# A nanobody against a Kutzneria toxin deaminase

A phenylalanine on one of the target's helices sat amid a cluster of nanobody side chains, in a site that mixed greasy residues with acidic ones. The target was a nucleic acid/nucleotide deaminase from a Kutzneria polymorphic toxin system, possibly a single domain of it. Every structure and outcome here came from computation, not from an assay.

Target sequence: MSTSEPSRPPWARDAVWAAEVGKEIDPATTDPRTHVTTGIVFDDDGFRFDELVISGEHSEWFVKADAYLREHLTSPAVRKPRLTAVPVASHVEVQLAMLMREFNIKHLTVVINHDSICSGFLSCPRAVAAILPRGSALTVWTRGAGLPSVLEGRRR

Starting nanobody: EVQLVESGGGLVQPGGSLRLSCTTSTSVSSLLVVGWYRQAPGKQRELVASIFKRGKKVYADSMKGRFTISRDNARNTVFLEMNNLTTEDTAVYYCNAYLRTGKYSAESYWGQGTQVTVSS

Modelled complex:
Amino acid sequence: MSTSEPSRPPWARDAVWAAEVGKEIDPATTDPRTHVTTGIVFDDDGFRFDELVISGEHSEWFVKADAYLREHLTSPAVRKPRLTAVPVASHVEVQLAMLMREFNIKHLTVVINHDSICSGFLSCPRAVAAILPRGSALTVWTRGAGLPSVLEGRRR
Amino acid sequence: EVQLVESGGGLVQPGGSLRLSCTTSTSVSSLLVVGWYRQAPGKQRELVASIFKRGKKVYADSMKGRFTISRDNARNTVFLEMNNLTTEDTAVYYCNAYLRTGKYSAESYWGQGTQVTVSS
Repeated sequence: MSTSEPSRPPWARDAVWAAEVGKEIDPATTDPRTHVTTGIVFDDDGFRFDELVISGEHSEWFVKADAYLREHLTSPAVRKPRLTAVPVASHVEVQLAMLMREFNIKHLTVVINHDSICSGFLSCPRAVAAILPRGSALTVWTRGAGLPSVLEGRRR
Repeated sequence: EVQLVESGGGLVQPGGSLRLSCTTSTSVSSLLVVGWYRQAPGKQRELVASIFKRGKKVYADSMKGRFTISRDNARNTVFLEMNNLTTEDTAVYYCNAYLRTGKYSAESYWGQGTQVTVSS
């Protein structure tokens, strides 16, 4: 792909395409038993990784993300090991970043069933930046977005 | 549940070649990703190569050009061809696979490993 930054396919910058993909995703659930962030994942060749849809606190990727973030971020909220799991680790963006790191994948695009990327003190962009190396990125389409969000890696 | 059986390890001289096999108890084409990992004494387990259900292959940077992963769906087997081996490739090699277990979940399964020893 790109020699200077992750190259995104032209179709991955198209809001019409993202909206059509989004129709295939179950609506976001508020069921407290699942707390599931879901999406459909594409590589740069347009192949779908929908067989690897990441979910909730029951996945291996949640466990890996939670452990990594507790060890490598200095936030007071993250550094309280006797508290509950790091909330952002359950999000598809963060779990997908752990998957990308494990399999040395430079770029993926995901269309998710929520209308925003998590923000706040420990946010999905900050968590993804800590997990992914420089030169890697995750492109995220939220429900109804006209433009994608690009979450770039900063780890070295 | 998926059972994975590695074979093909052994003793080989530097510069030599080996082909490892990972035979799966379920259809290999139904697995989300199958990968080879290795663990040398005193070191962390590390990814060597993986092959995704749709055929995409990923290699650890340090393995480029020497190792090749492939899949034979008819034999339910994933292969790792290792060439130009050095003593630094001495390790136990493990097969790992992910199987979808629900709409939003997958579980990973590990083989027992096969020893590769590169020694003069």

Numbering runs sequentially along each chain, with no antibody scheme. That phenylalanine, Phe103, was initially surrounded by the binder's Val33, Leu47, Ser50, Phe52, Val58 and Tyr98. Each round mutated the best design so far and was compared with it.

## Round 1: L32A/S105Y

Note on L32A/S105Y: predicted binding stayed about level. In CDR1, Leu32 had rested on the target's Glu51 and Leu52, and alanine reached only Leu52. In CDR3, Ser105 had brushed the target's Val53 and Ser55, whereas tyrosine leaned on His58. The changes may have been minor or offsetting, and the starting design was retained.

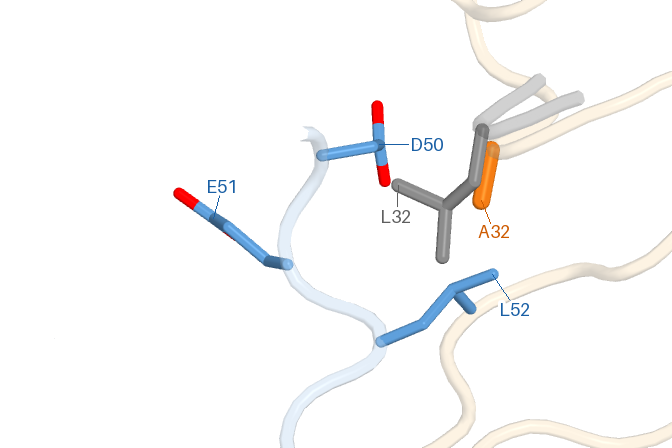
L32A beside the target's Asp50, Glu51 and Leu52, with the old side chain gray, the new one orange and target residues blue. These views use one predicted model apiece and draw its polar contacts as dashes; a bond that most other predictions lack is treated as absent in the text.

## Round 2: R54M/A106D

In the R54M/A106D variant, modelled recognition of the target was better. Arg54 in CDR2 had lain against the target's Phe47 and formed a salt bridge with Asp50, while methionine only grazed Phe47 and Arg48. In CDR3, Ala106 had lacked a steady partner, but aspartate met the target's Ser59 and hydrogen-bonded to the Glu60 backbone. The binder's Phe52 also gained the target's Ile105, though Tyr37 and Tyr104 lost some packing. Both mutations were carried forward, their contributions unresolved.

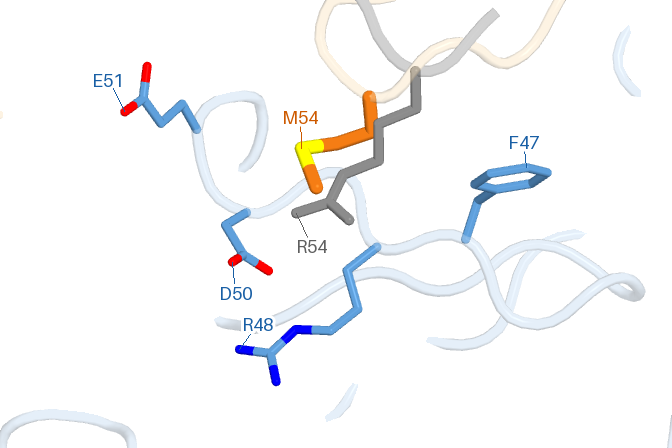
R54M with the target's Phe47, Arg48, Asp50 and Glu51.

## Round 3: F52I/S108R

There was reason to expect that F52I/S108R made binding much weaker. Phe52 in CDR2 had nestled among the target's Phe49, Phe103 and Ile105, and Ser108 in CDR3 had hydrogen-bonded to Glu60. The variant could not be placed reliably on the target. Losing the ring, introducing a long arginine, or both could have been responsible, and the pair was dropped.

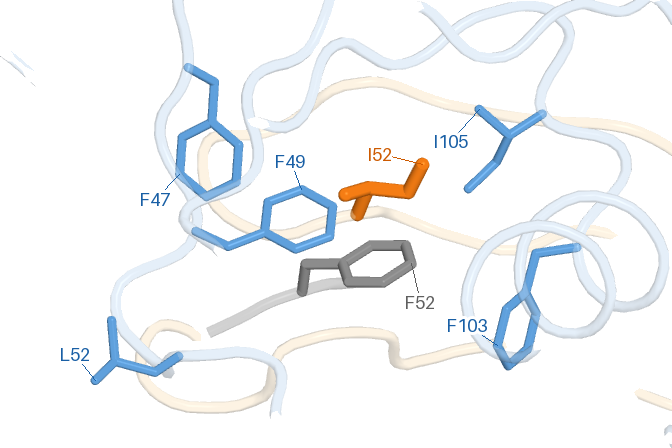
F52I among the target's Phe47, Phe49, Leu52, Phe103 and Ile105.

## Round 4: Y104H/S108D

Note on Y104H/S108D: predicted binding fell sharply. Tyr104 in CDR3 had covered the target's Val36 and Ile54, a greasy surface probably less suited to histidine. Aspartate at 108 put a negative charge where serine had bonded to the target's Glu60. With no trustworthy complex to separate these explanations, neither was established, and both mutations were discarded.

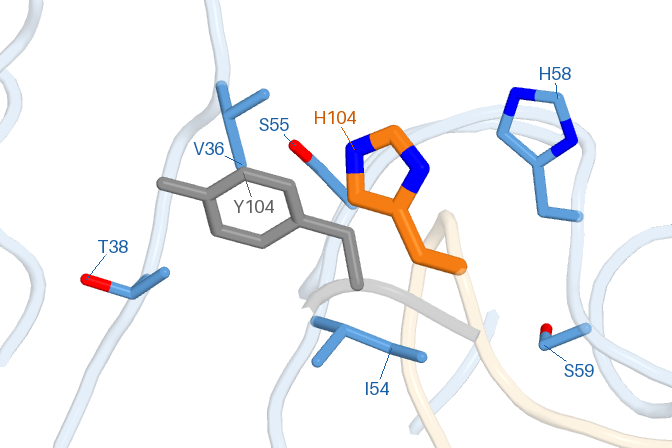
Y104H, laid onto the earlier design's pose, near the target's Val36, Ile54, Ser55 and His58.

## Round 5: V33T/F52L

In the V33T/F52L variant, computed recognition was far poorer. Val33 in CDR1 and Phe52 had both touched the target's Phe103. Threonine brought a hydroxyl to that nonpolar contact, and leucine lacked the flat aromatic face, so either could have loosened it. No convincing binding mode emerged, and neither was kept.

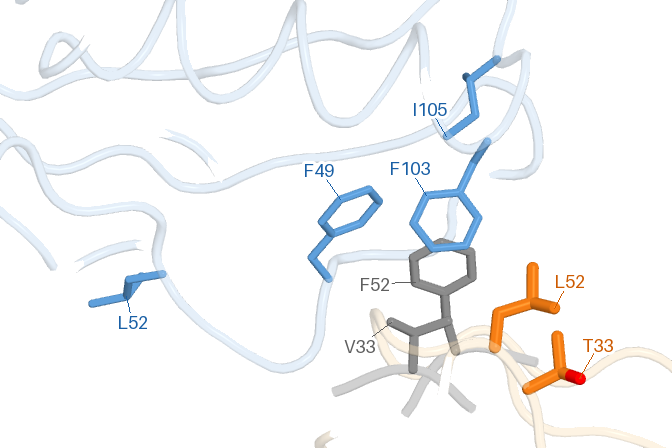
F52L and V33T near the target's Phe49, Leu52, Phe103 and Ile105.

## Round 6: F52V

F52V was expected to weaken binding greatly. The model found no dependable arrangement, and this time the mutation stood alone. Valine was probably too short to span the target's Phe49, Phe103 and Ile105, suggesting that hydrophobicity alone was insufficient. Phenylalanine stayed.

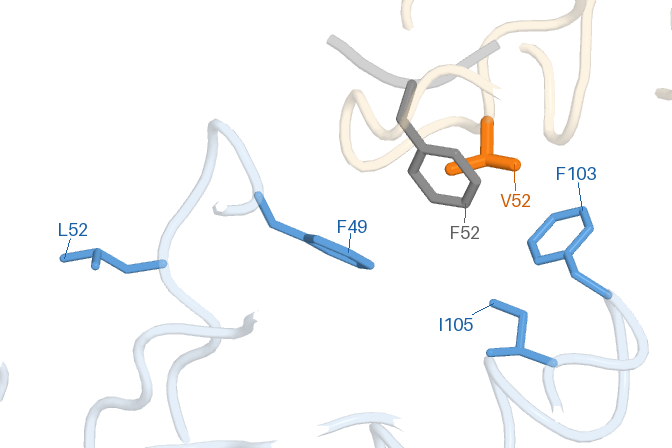
F52V facing the target's Phe49, Leu52, Phe103 and Ile105.

## Round 7: F52Y

Note on F52Y: predicted binding dropped steeply. Tyrosine preserved the ring and added only a hydroxyl, yet the complex again became uncertain. I inferred that the target's Phe49, Phe103 and Ile105 offered a snug, nonpolar fit, poorly filled by aliphatic side chains and inhospitable to a polar tip. The mutation was rejected.

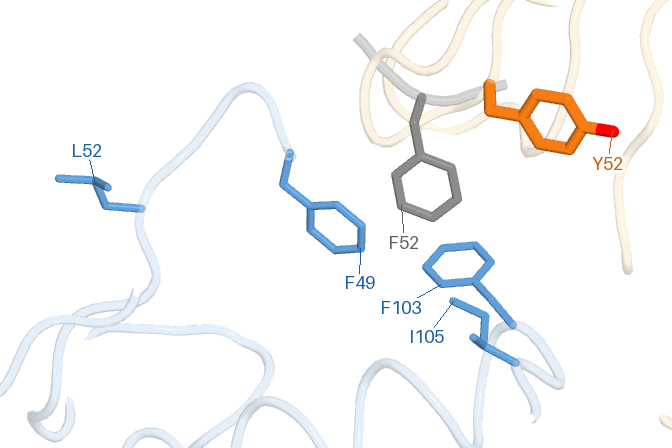
F52Y with the target's Phe49, Leu52, Phe103 and Ile105.

## Round 8: S105R

In the S105R variant, modelled recognition was essentially intact. Serine and arginine alike merely skimmed the target's His58, consistent with a peripheral position. The binder's neighbouring Asp106 lost its hold on Ser59 and the Glu60 backbone, so those contacts may have been dispensable. Ser105 remained.

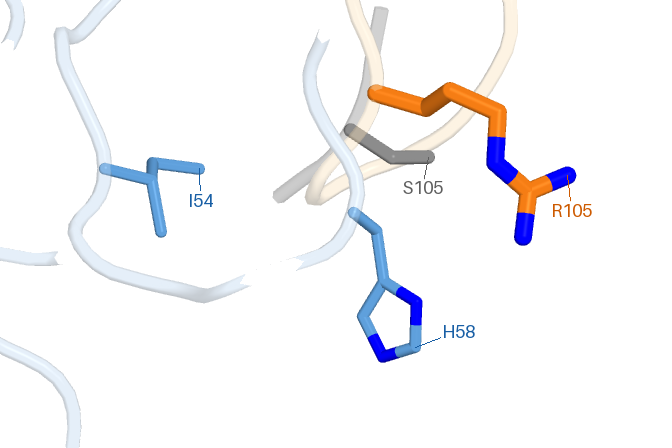
S105R beside the target's Ile54 and His58.

## Round 9: Y98G

There was reason to expect that Y98G left binding far weaker. Tyr98 in CDR3 had bridged the target's Trp61 and Phe103, while glycine made no lasting contact. Removing the ring probably opened a gap between these helical aromatics and may also have loosened the loop. Tyrosine was retained.

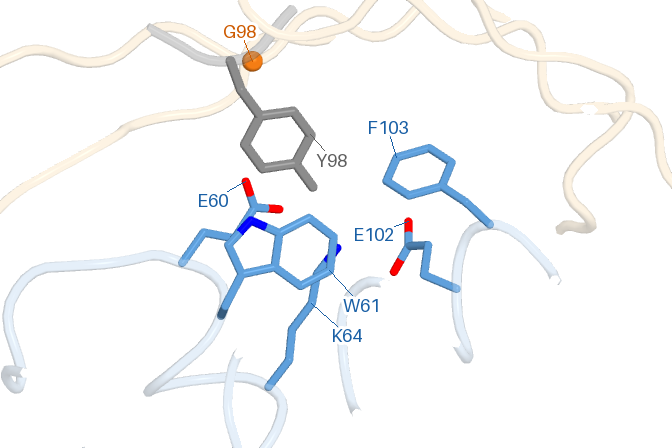
Y98G near the target's Glu60, Trp61, Lys64, Glu102 and Phe103.

## Round 10: L32Q/V33F/R100K

Note on L32Q/V33F/R100K: predicted binding went down heavily. Leu32 and the CDR3 residue Arg100 had flanked the target's Glu51, and Val33 had touched Phe103. The variant had no well-defined position on the target. A bulky ring at 33 might have crowded Phe103, but the polar glutamine or shorter lysine could also have mattered. All three were set aside.

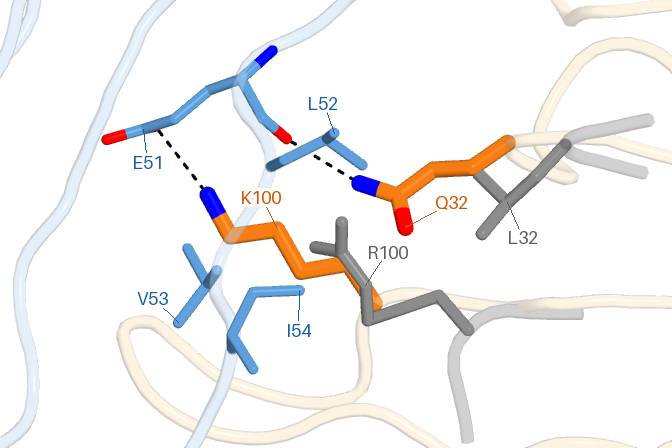
R100K and L32Q alongside the target's Glu51, Leu52, Val53 and Ile54.

## Round 11: K57I

In the K57I variant, computed recognition improved. Neither lysine nor isoleucine at this CDR2 position touched the target steadily, so direct contacts did not explain it. Elsewhere, the binder's Tyr37 settled against the target's Glu102, and Val58 against Asn104. Isoleucine favours extended backbone and may have steadied its strand. It joined the best design so far.

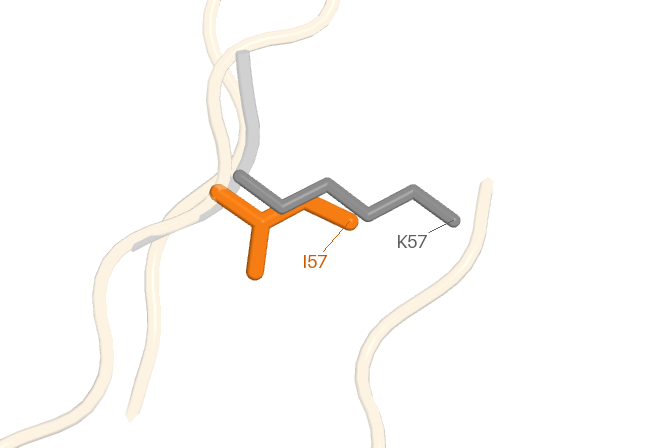
K57I, with no target residue close enough to be drawn.

## Round 12: K56S

K56S was expected to make binding much weaker. Lys56 in CDR2 had lain along the target's Asp43 and Ile105, forming a salt bridge with Asp43. Serine offered neither the reach nor the charge, which plausibly explained why no credible complex was found. Lysine stayed.

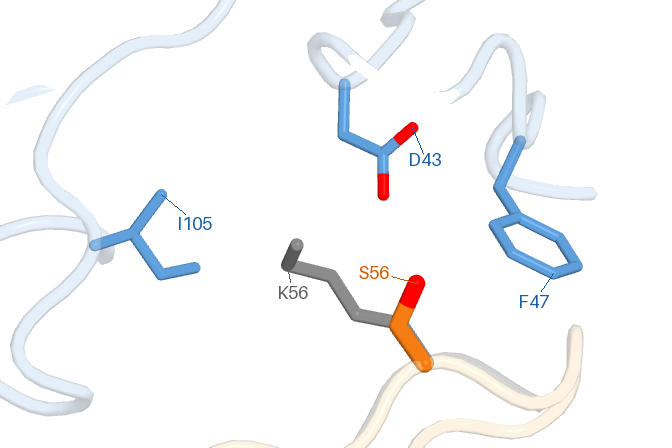
K56S, laid onto the earlier design's pose, near the target's Asp43, Phe47 and Ile105.

## Round 13: V58Y

Note on V58Y: predicted binding went up. Valine in CDR2 had touched the target's polar Asn104, whereas tyrosine rested on Ile105. The larger ring probably covered more of the hydrophobic patch that the binder's Phe52 also used. Tyr58 was carried forward.

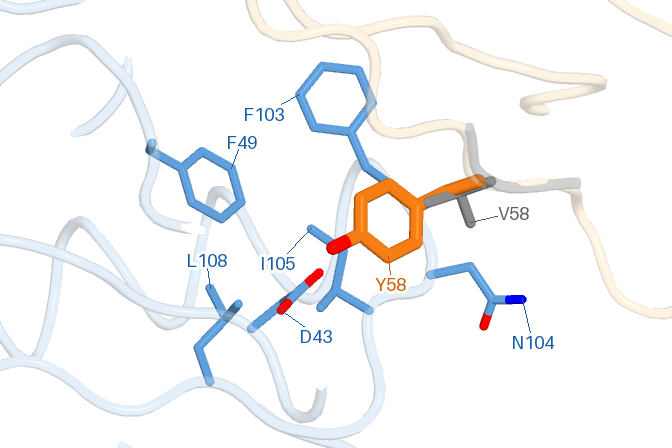
V58Y with the target's Phe49, Phe103, Asn104, Ile105 and Leu108.

## Round 14: M54V/R100Q/S108F

In the M54V/R100Q/S108F variant, modelled recognition was stronger. Valine kept the contacts methionine had by then made with the target's Phe47 and Phe49, but left Asp50. Arg100 had hydrogen-bonded to the target's Leu52 backbone, and glutamine bonded to that of Glu51 instead. Phe108 traded serine's hydrogen bond to Glu60 for packing across the target's Glu60, Trp61 and Lys64.

Nearby, the binder's Phe52 gained Leu52 and Lys56 gained Phe49. Tyr98 left Glu60 and hydrogen-bonded to Trp61, while Ser105 lost His58. Broader nonpolar coverage was a plausible cause, though no single mutation could be credited. All three were kept.

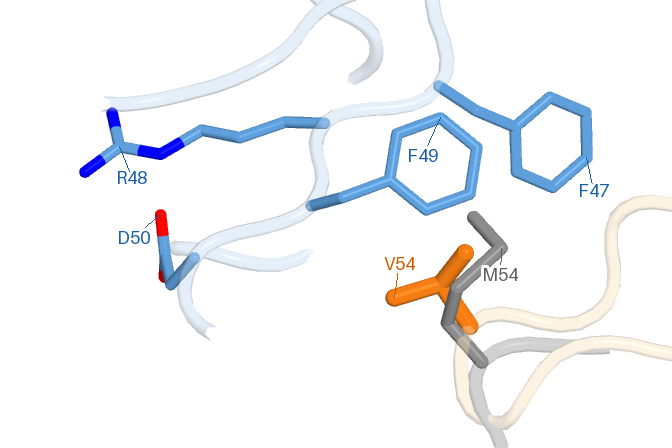
M54V beside the target's Phe47, Arg48, Phe49 and Asp50.

## Round 15: K56G

There was reason to expect that K56G made binding weaker. Lys56 now lay over the target's Phe47 and Phe49 and formed salt bridges with Asp43 and Asp45. Glycine scarcely reached Asp43, and the binder's Phe52 lost Leu52, although Gln100 gained packing against Glu51. As with serine, losing a long, charged side chain was the likely cause, and lysine was retained.

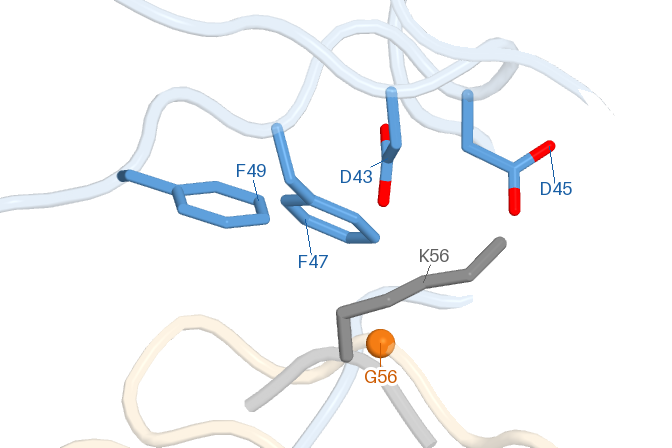
K56G near the target's Asp43, Asp45, Phe47 and Phe49.

## What the target wanted

The best design overall came from round 14 and carried R54V/K57I/V58Y/R100Q/A106D/S108F. It was predicted to bind far better than the starting nanobody, through a confidently modelled interface.

Final nanobody: EVQLVESGGGLVQPGGSLRLSCTTSTSVSSLLVVGWYRQAPGKQRELVASIFKVGKIYYADSMKGRFTISRDNARNTVFLEMNNLTTEDTAVYYCNAYLQTGKYSDEFYWGQGTQVTVSS

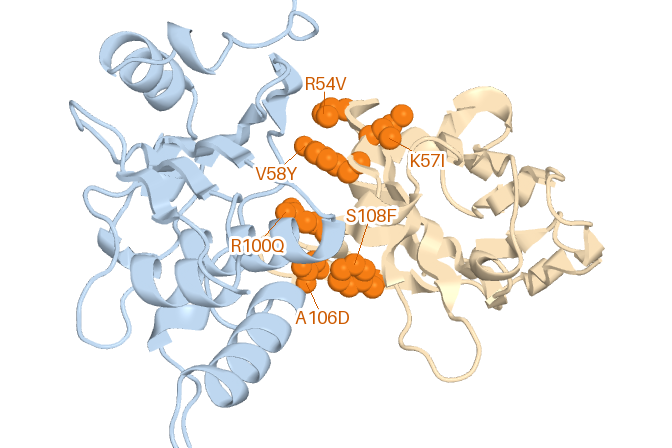
The whole final complex, with the target pale blue, the binder pale orange and side chains differing from the start as orange spheres.

The predictions favoured an aromatic core with charged residues at its edge. Single mutations supported phenylalanine at binder position 52, against the target's Phe49, Leu52, Leu99 and Phe103, along with Tyr98 beside Trp61 and Tyr58 over Ile105. They also favoured the long, positive Lys56 reaching Asp43 and Asp45, and isoleucine at 57, apparently acting indirectly.

Support for the binder's Val54, Gln100, Asp106 and Phe108 came only from combinations, and Asp106 sat close to the like charge of the target's Glu60. Position 105 appeared tolerant. The predictions argued most clearly against shrinking Phe52 or adding a hydroxyl to it, removing the Tyr98 ring, and shortening Lys56. Changes at Val33 or Tyr104, and charged residues at 108, also warranted caution, though they lost only alongside other mutations.